Substitutions in a helical minibinder against an archaeal ABM domain-containing protein

The binder covers a surface where a greasy patch, formed by one helix and neighbouring strands, is bordered by lysines, acidic residues and a polar loop. The target is an ABM domain-containing protein from Archaea, possibly one domain of a longer chain. The structures are modelled, and every effect comes from comparing a prediction model's interface scores; nothing here is measured.

Target sequence: MVYLLVKHKIKDYSKFKKAFLNNLDVVKDNGSQGGYIMRNSDDKNEVFVLLRWKDMDSFKKFSESKDTRLKSPKEGTVSNVEAWFFDDVEEF

Starting design, a 74-residue minibinder: NMPTLEEIDKAYDKIDNELKKRLKKVEAAYAKSKDKKERKRLKKQIENLFTELIKADYAQGEAREKRKEYEAQQ

Predicted structure:
């Protein structure tokens, strides 16, 4: 079980959210088991997406697919993203 | 002036392929390594390379969006 958190700088939240939701089936078909879209309450142009992946190989297949890359929702963002990978995640 | 969608996609395919080649080499080294300190360093390199792939995907999307906006003004 691997969690990936991606911090996005955006210029149009509605466009970003619409593009992300339109690609959700592709993300789930490649082994994502859901997650959260979280908007920074202090900076509306900062959005975090937390996605749970079955394993690192599932994320690798997703990231390497030309179909998922070309279909991945990137509208409404700028190229300045940061990402963190988390192991040993526990929910209470 | 501005690159076409095809030129953008070709440029980012090249970047993507280069990052994936580096990733494959570091993953192979990680699989062979038995030293805890080396494995931690290699795992961090793997994570950094995945981060670069993510950044490249978003940069491609931004470039494509700018090209589409340019075309809409023609």
């Amino acid at each position: 079980m691997v969690y990936l958190l991606v911090k996005h700088k955006i210029k149009d939240y509605s466009k970003f959210k619409k593009a992300f939701l339109n690609n959700l089936d592709v993300v789930k078909d490649n082994g994502s088991q859901g997650g959260y879209i979280m908007r920074n309450s202090d900076d509306k142009n900062e959005v975090f997406v937390l996605l749970r992946w079955k394993d690192m190989d599932s994320f690798k297949k997703f990231s390497e697919s030309k179909d998922t890359r070309l279909k991945s929702p990137k509208e409404g963002t700028v190229s300045n993203v940061e990402a963190w990978f988390f192991d040993d995640v526990e929910e209470f | 002036n501005m690159p076409t969608l095809e030129e953008i996609d070709k440029a980012y395919d090249k970047i993507d392929n280069e990052l994936k080649k580096r990733l494959k080499k570091v993953e192979a080294a990680y699989a062979k390594s038995k030293d805890k300190k080396e494995r931690k360093r290699l795992k961090k390199q793997i994570e950094n390379l995945f981060t670069e792939l993510i950044k490249a995907d978003y940069a491609q999307g931004e470039a494509r969006e700018k090209r589409k906006e340019y075309e809409a003004q023609q």

In the starting design, two binder helices make the contacts. On helix 2, F50 sits among target residues M56, F59, K60 and F85, while I54 lies against L4 and F59. Y58 reaches H8, K74, T77 and V81, with a hydrogen bond to H8. Charged residues surround this core: binder K43 pairs with target D87, E27 on helix 1 with K60, and E65 with K15. K20, also on helix 1, hydrogen-bonds to the backbone of E64. This design is the first incumbent.

The variant F50->Y + I54->V leaves predicted affinity about level, and the incumbent stands. Y50 keeps all four of F50's target neighbours, whereas V54 still meets F59 but no longer L4. Y58 also loses its hydrogen bond to H8. Tyrosine retains the aromatic ring, which probably helps it fit the same pocket, though the pair cannot show what either substitution does alone.

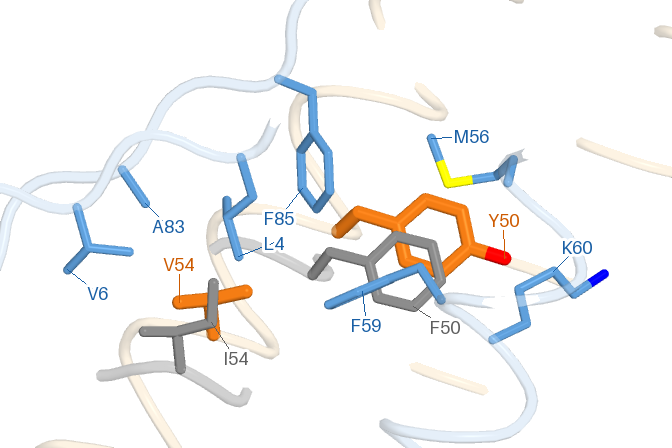
Close-up of F50->Y and I54->V near target residues L4, F59, K60 and F85, with the old side chains gray, the new ones orange and the target's residues blue. These views use one predicted model apiece and draw its polar contacts as dashes; the discussion ignores those that don't recur across predictions.

K20->R is tried next on helix 1. Predicted affinity is higher, and this variant becomes the incumbent. K20 touches E64 and hydrogen-bonds to its backbone; R20 instead hydrogen-bonds to S63, both side chain and backbone, and forms a salt bridge with E64. Arginine's larger charged group, able to make several hydrogen bonds, likely suits this polar, acidic corner.

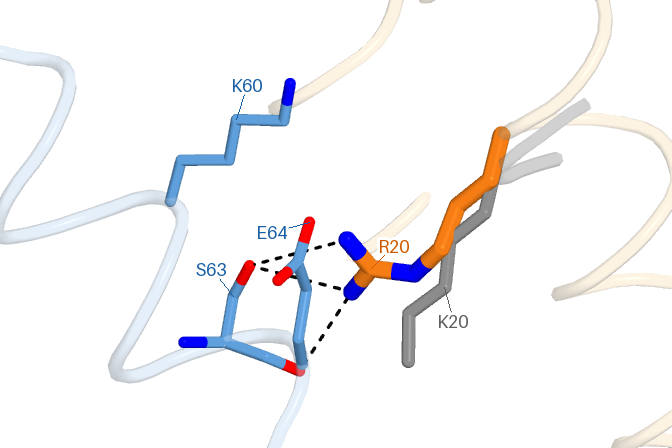
Close-up of K20->R beside target residues K60, S63 and E64.

With R20 in place, D16->E + F50->Y gives predicted affinity that is essentially unchanged, so the incumbent is kept. Y50 again holds M56, F59, K60 and F85. On helix 1, D16 loses its salt bridge with target R69 when it becomes E16, which only grazes S63 and K66, and binder D13 loses its own bridge to R69. These charge pairs may contribute little, but the two substitutions were made together.

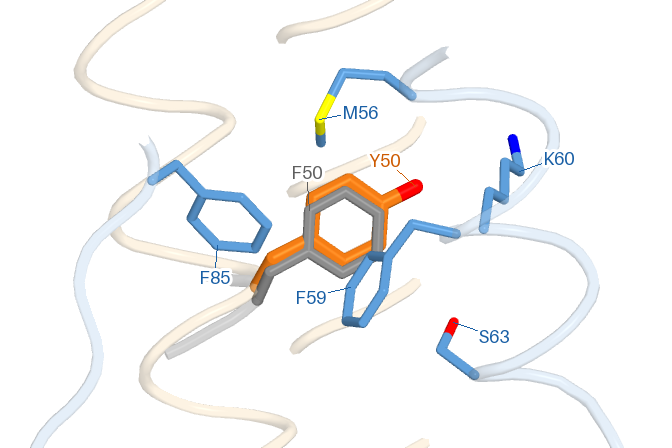
Close-up of F50->Y among target residues M56, F59, K60, S63 and F85.

The variant E62->K alters a helix 2 residue facing the target's polar loop. Its predicted affinity is no different in any clear way, and the incumbent remains. E62 lies against V78 and S79 and hydrogen-bonds to S79; K62 keeps contact with S79 and hydrogen-bonds to the backbone of V78 instead. Both side chains are long and polar, which may be why this loop accepts either charge.

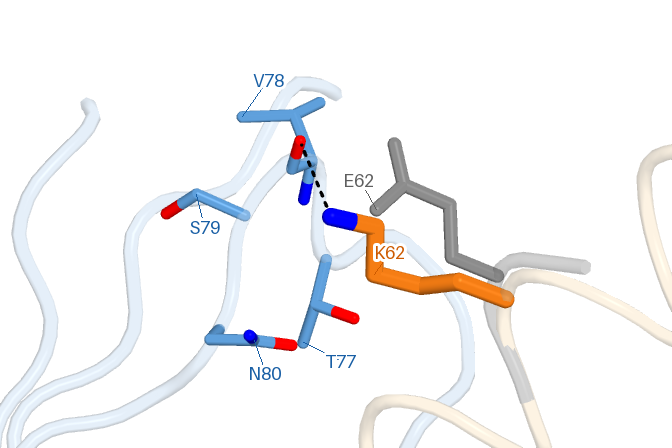
Close-up of E62->K at target residues T77, V78, S79 and N80.

Q60->L, also on helix 2, leaves predicted affinity much the same, and the incumbent is not replaced. Q60 has only a slight contact with target R69, and L60 has no steady contact at all. The D16 salt bridge with R69 disappears too, without a visible penalty. A residue this loosely engaged probably has little to lose.

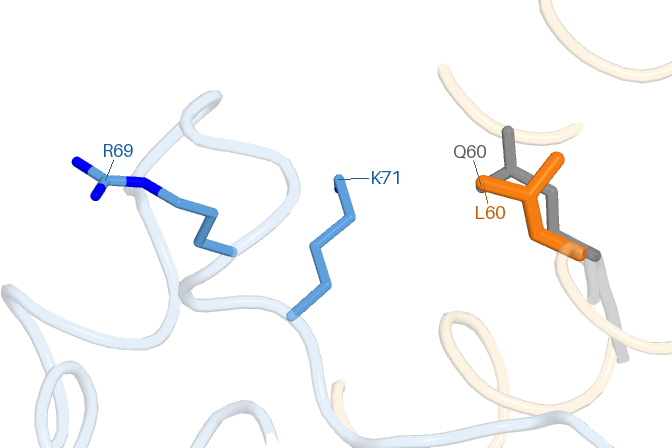
Close-up of Q60->L near target residues R69 and K71.

In T51->I, a small polar residue on helix 2 gives way to a larger hydrophobic one. Predicted affinity is higher, and the variant takes over as incumbent. T51 only brushes target residues A83 and F85, while I51 rests firmly against both. The added greasy surface likely suits these nonpolar neighbours, and the gain comes even though E27 loses its packing against K60.

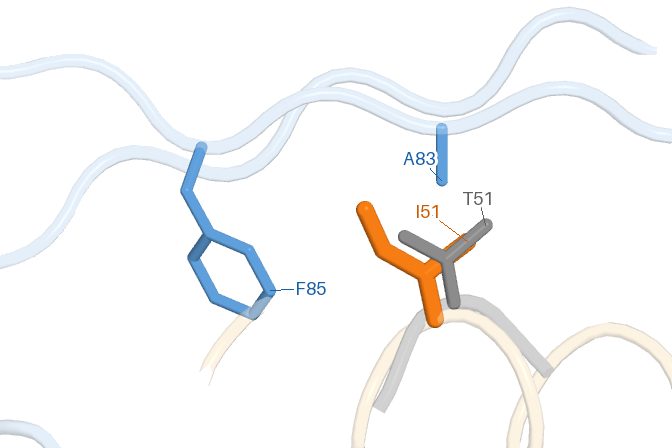
Close-up of T51->I against target residues A83 and F85.

D13->K + E47->R reverses two negative charges. Predicted affinity holds steady, and the incumbent stays. Position 13 has no steady target contact before or after. E47 lies against F85 with its negative charge near that of D87; R47 keeps the F85 contact, but K43 loses its salt bridge with D87. Removing one unfavourable charge pairing may simply be offset by losing a favourable one.

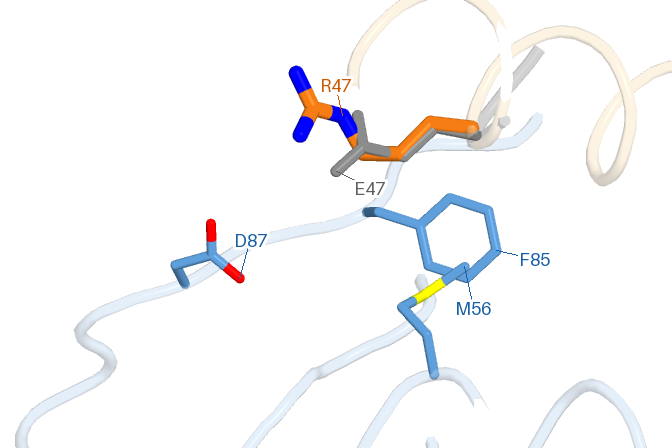
Close-up of E47->R near target residues M56, F85 and D87.

The variant L23->F + Y58->E changes one residue on each helix. Predicted affinity is lower, and the incumbent is retained. F23 gains contact with S63, but E58 keeps only K74 and V81, giving up H8 and T77. On helix 1, R20 loses its salt bridge with E64 and E27 its bridge with K60. Swapping an aromatic ring for a charge could weaken the contact around H8, yet the pair leaves the blame unassigned.

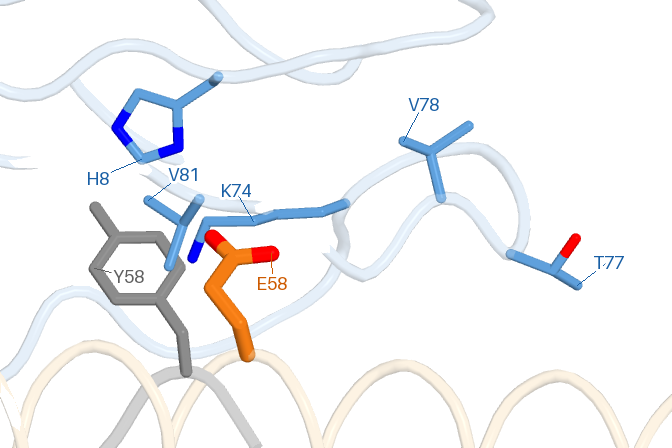
Close-up of Y58->E near target residues H8, K74, T77, V78 and V81.

D13->G returns to the helix 1 position that was changed to lysine earlier. Predicted affinity stays about where it was, and so does the incumbent. Neither D13 nor G13 has a steady contact with the target, so a muted response is unsurprising.

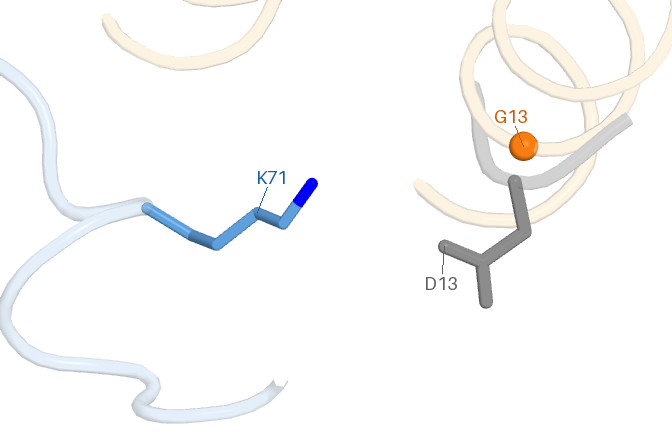
Close-up of D13->G, with target residue K71 drawn.

I51->M + G61->W places a more flexible hydrophobic residue at 51 and a large aromatic one at 61. Predicted affinity is much lower, and the incumbent is kept. The contacts do not explain this: M51 still lies against A83 and F85, W61 gains K74 and E75, and D57 gains a salt bridge with K71. Which substitution does the harm cannot be told.

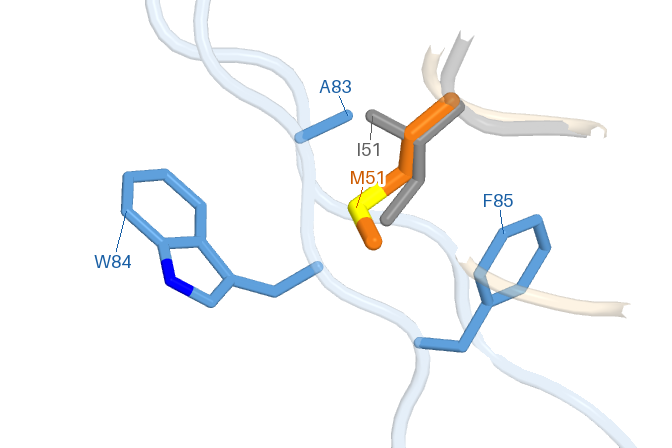
Close-up of I51->M at target residues A83, W84 and F85.

Y58->A trims the tyrosine down to a methyl group. Predicted affinity is roughly unchanged, leaving the incumbent in place. Y58 contacts H8, K74, T77 and V81 and hydrogen-bonds to H8; A58 keeps only V81. The lost contacts would suggest a penalty, and nothing in the modelled interface accounts for its absence.

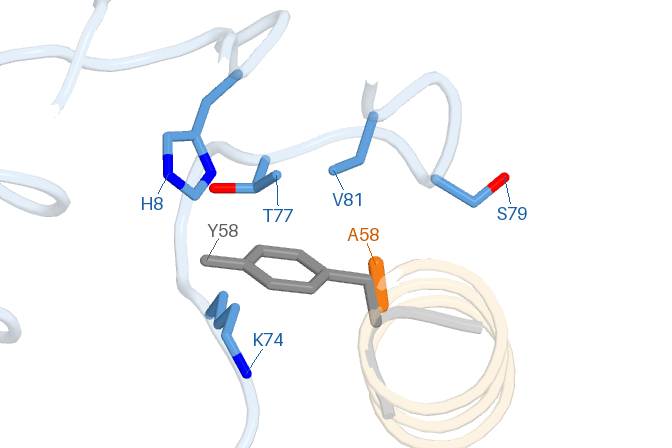
Close-up of Y58->A near target residues H8, K74, T77, S79 and V81.

R20->N + E27->D shortens two helix 1 side chains. Predicted affinity is lower, and the incumbent stands. N20 has no steady target contact, so the hydrogen bonds to S63 and the salt bridge with E64 are gone, while D27 still pairs with K60. Asparagine is probably too short, and lacks the charge, to replace arginine here, although the D27 substitution may also contribute.

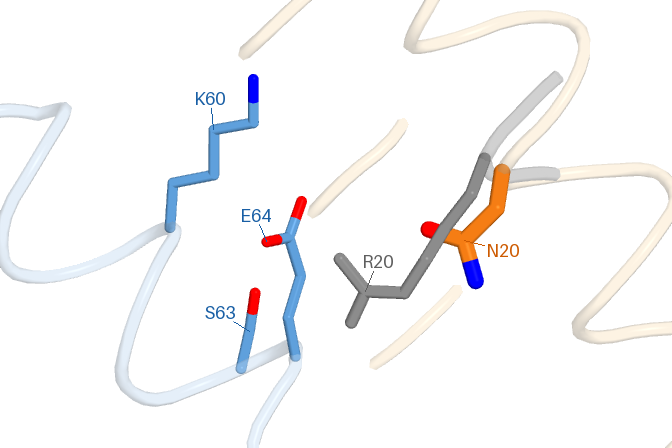
Close-up of R20->N beside target residues K60, S63 and E64.

The variant R20->K + D57->V restores the original lysine and removes a negative charge from helix 2. Its predicted affinity is lower, so the incumbent is unchanged. K20 touches E64 but lacks arginine's bonds to S63 and its salt bridge, and V57 has only a weak contact with S72 and K74, where D57 lay against K74. The loss fits the earlier gain from arginine, but valine beside a lysine could share in it.

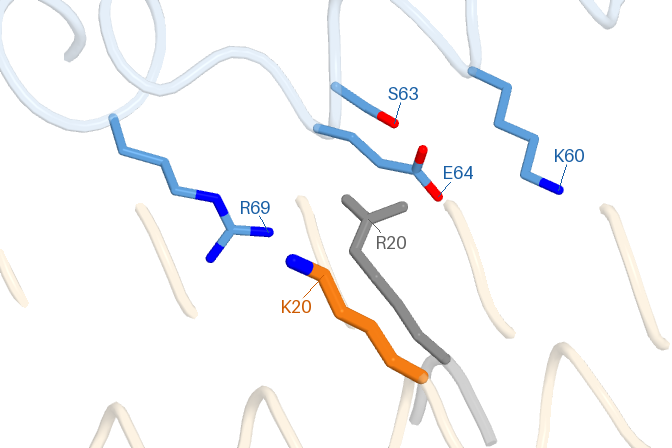
Close-up of R20->K near target residues K60, S63, E64 and R69.

K44->R + D57->E keeps the charge at both positions. Predicted affinity is higher, and this variant becomes the incumbent. Position 44 has no steady contact with either residue. E57 stays against K74 and adds a salt bridge with it, and binder R64 gains one with target E75. The longer acidic side chain may reach the lysine better, but the gain belongs to the pair.

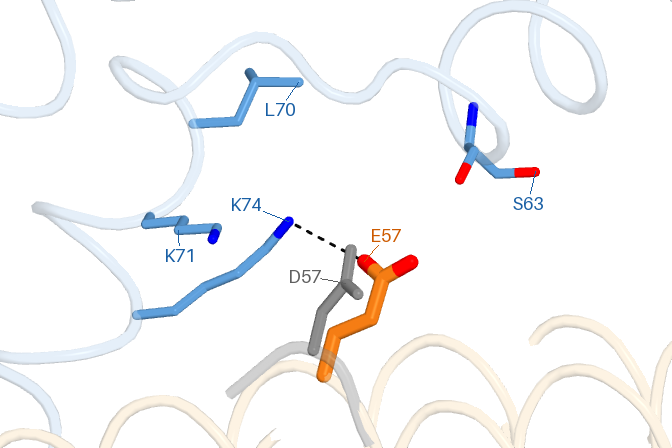
Close-up of D57->E near target residues S63, L70, K71 and K74.

I54->R puts a positive charge at a hydrophobic contact on helix 2. Predicted affinity is lower, and the incumbent holds. I54 lies against L4 and F59; R54 has only faint contact with F62, L70 and K71, and the whole binder shifts in its modelled pose. A charged side chain is likely a poor match for this greasy site, with the lysine nearby offering it no partner.

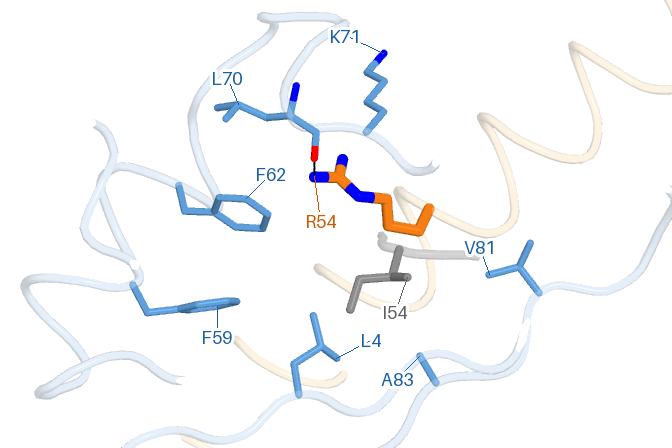
Close-up of I54->R around target residues L4, F59, F62, L70, K71, V81 and A83.

E27->L exchanges a charge for a hydrophobic side chain on helix 1. Predicted affinity is close to level, and the incumbent stays. The salt bridge with K60 is lost, but L27 touches both F59 and K60. The pose shifts as well: R20 gives up contacts with S63 and E64, while D13 forms a salt bridge with R69. Greasy contact with F59 may make up for the missing charge pair.

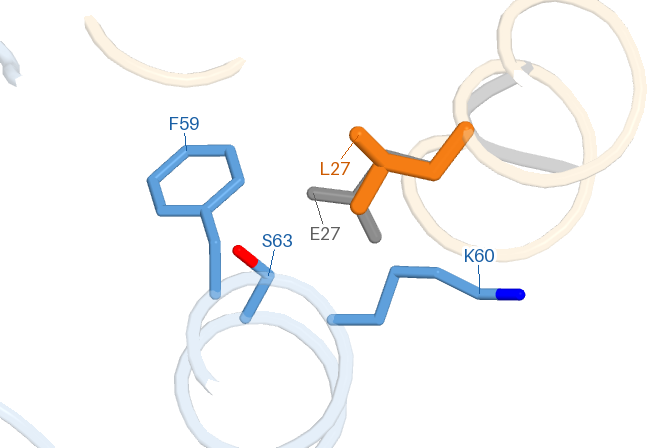
Close-up of E27->L at target residues F59, K60 and S63, with the old binder laid onto the new pose.

E57->A tests the glutamate at position 57 by itself. Predicted affinity is little altered, and the incumbent remains. A57 loses the salt bridge with K74, and binder residues R64 and K68 lose theirs with E75, while D13 gains one with R69. The K74 bridge therefore seems to contribute modestly at most, perhaps because it is exposed to water.

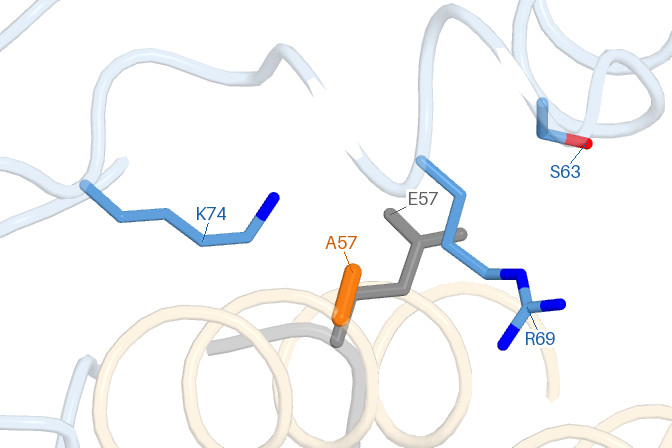
Close-up of E57->A near target residues S63, R69 and K74.

Y58->E revisits position 58, this time without a companion substitution. Predicted affinity is lower, and the incumbent stands. E58 keeps V81 but loses H8, K74 and T77; E57 also moves off K74, and the bridges from R64 and K68 to E75 vanish. Since alanine is tolerated here, the lost ring alone seems an insufficient cause; the added negative charge is the likelier problem.

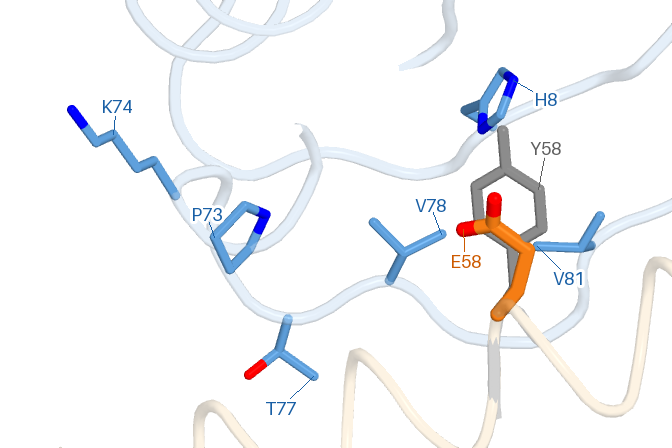
Close-up of Y58->E near target residues H8, P73, K74, T77, V78 and V81.

The overall best is the variant carrying K20->R, T51->I, K44->R and D57->E, whose predicted affinity is much higher than that of the starting design.

Best design: NMPTLEEIDKAYDKIDNELRKRLKKVEAAYAKSKDKKERKRLKRQIENLFIELIKAEYAQGEAREKRKEYEAQQ

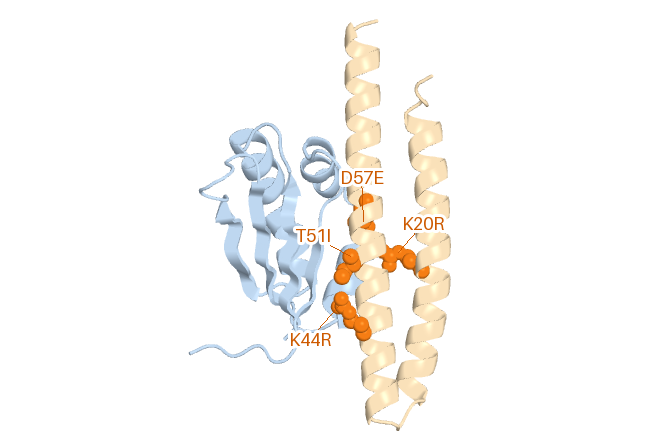
The whole final complex, with the target pale blue, the binder pale orange and the side chains that differ from the start shown as orange spheres.

The predictions favor a binder that matches this target's greasy centre with hydrophobic side chains and its acidic edge with arginine. At the centre, position 50 calls for an aromatic residue: phenylalanine is in the best design, and tyrosine keeps its contacts without a clear cost in two paired variants. Position 51 favors isoleucine over threonine against A83 and F85. Position 54 wants a hydrophobic residue facing L4 and F59; valine passes in a pair, while arginine alone lowers predicted affinity.

On helix 1, position 20 favors arginine, which engages S63 and E64. Its gain over lysine is seen in isolation, whereas the losses with lysine and asparagine come from paired variants. Position 27 accepts either glutamate beside K60 or leucine beside F59 and K60. At position 58, tyrosine and alanine score alike, but glutamate is best avoided. Position 57 can carry glutamate toward K74, though alanine does about as well, so the benefit of its salt bridge stays in doubt.

Positions 13, 60 and 62 appear forgiving, and changes there offer little predicted return. Methionine at 51 together with tryptophan at 61 is a combination to avoid, with the cause unresolved. More broadly, extra contacts do not guarantee higher predicted affinity, and lost ones do not always lower it.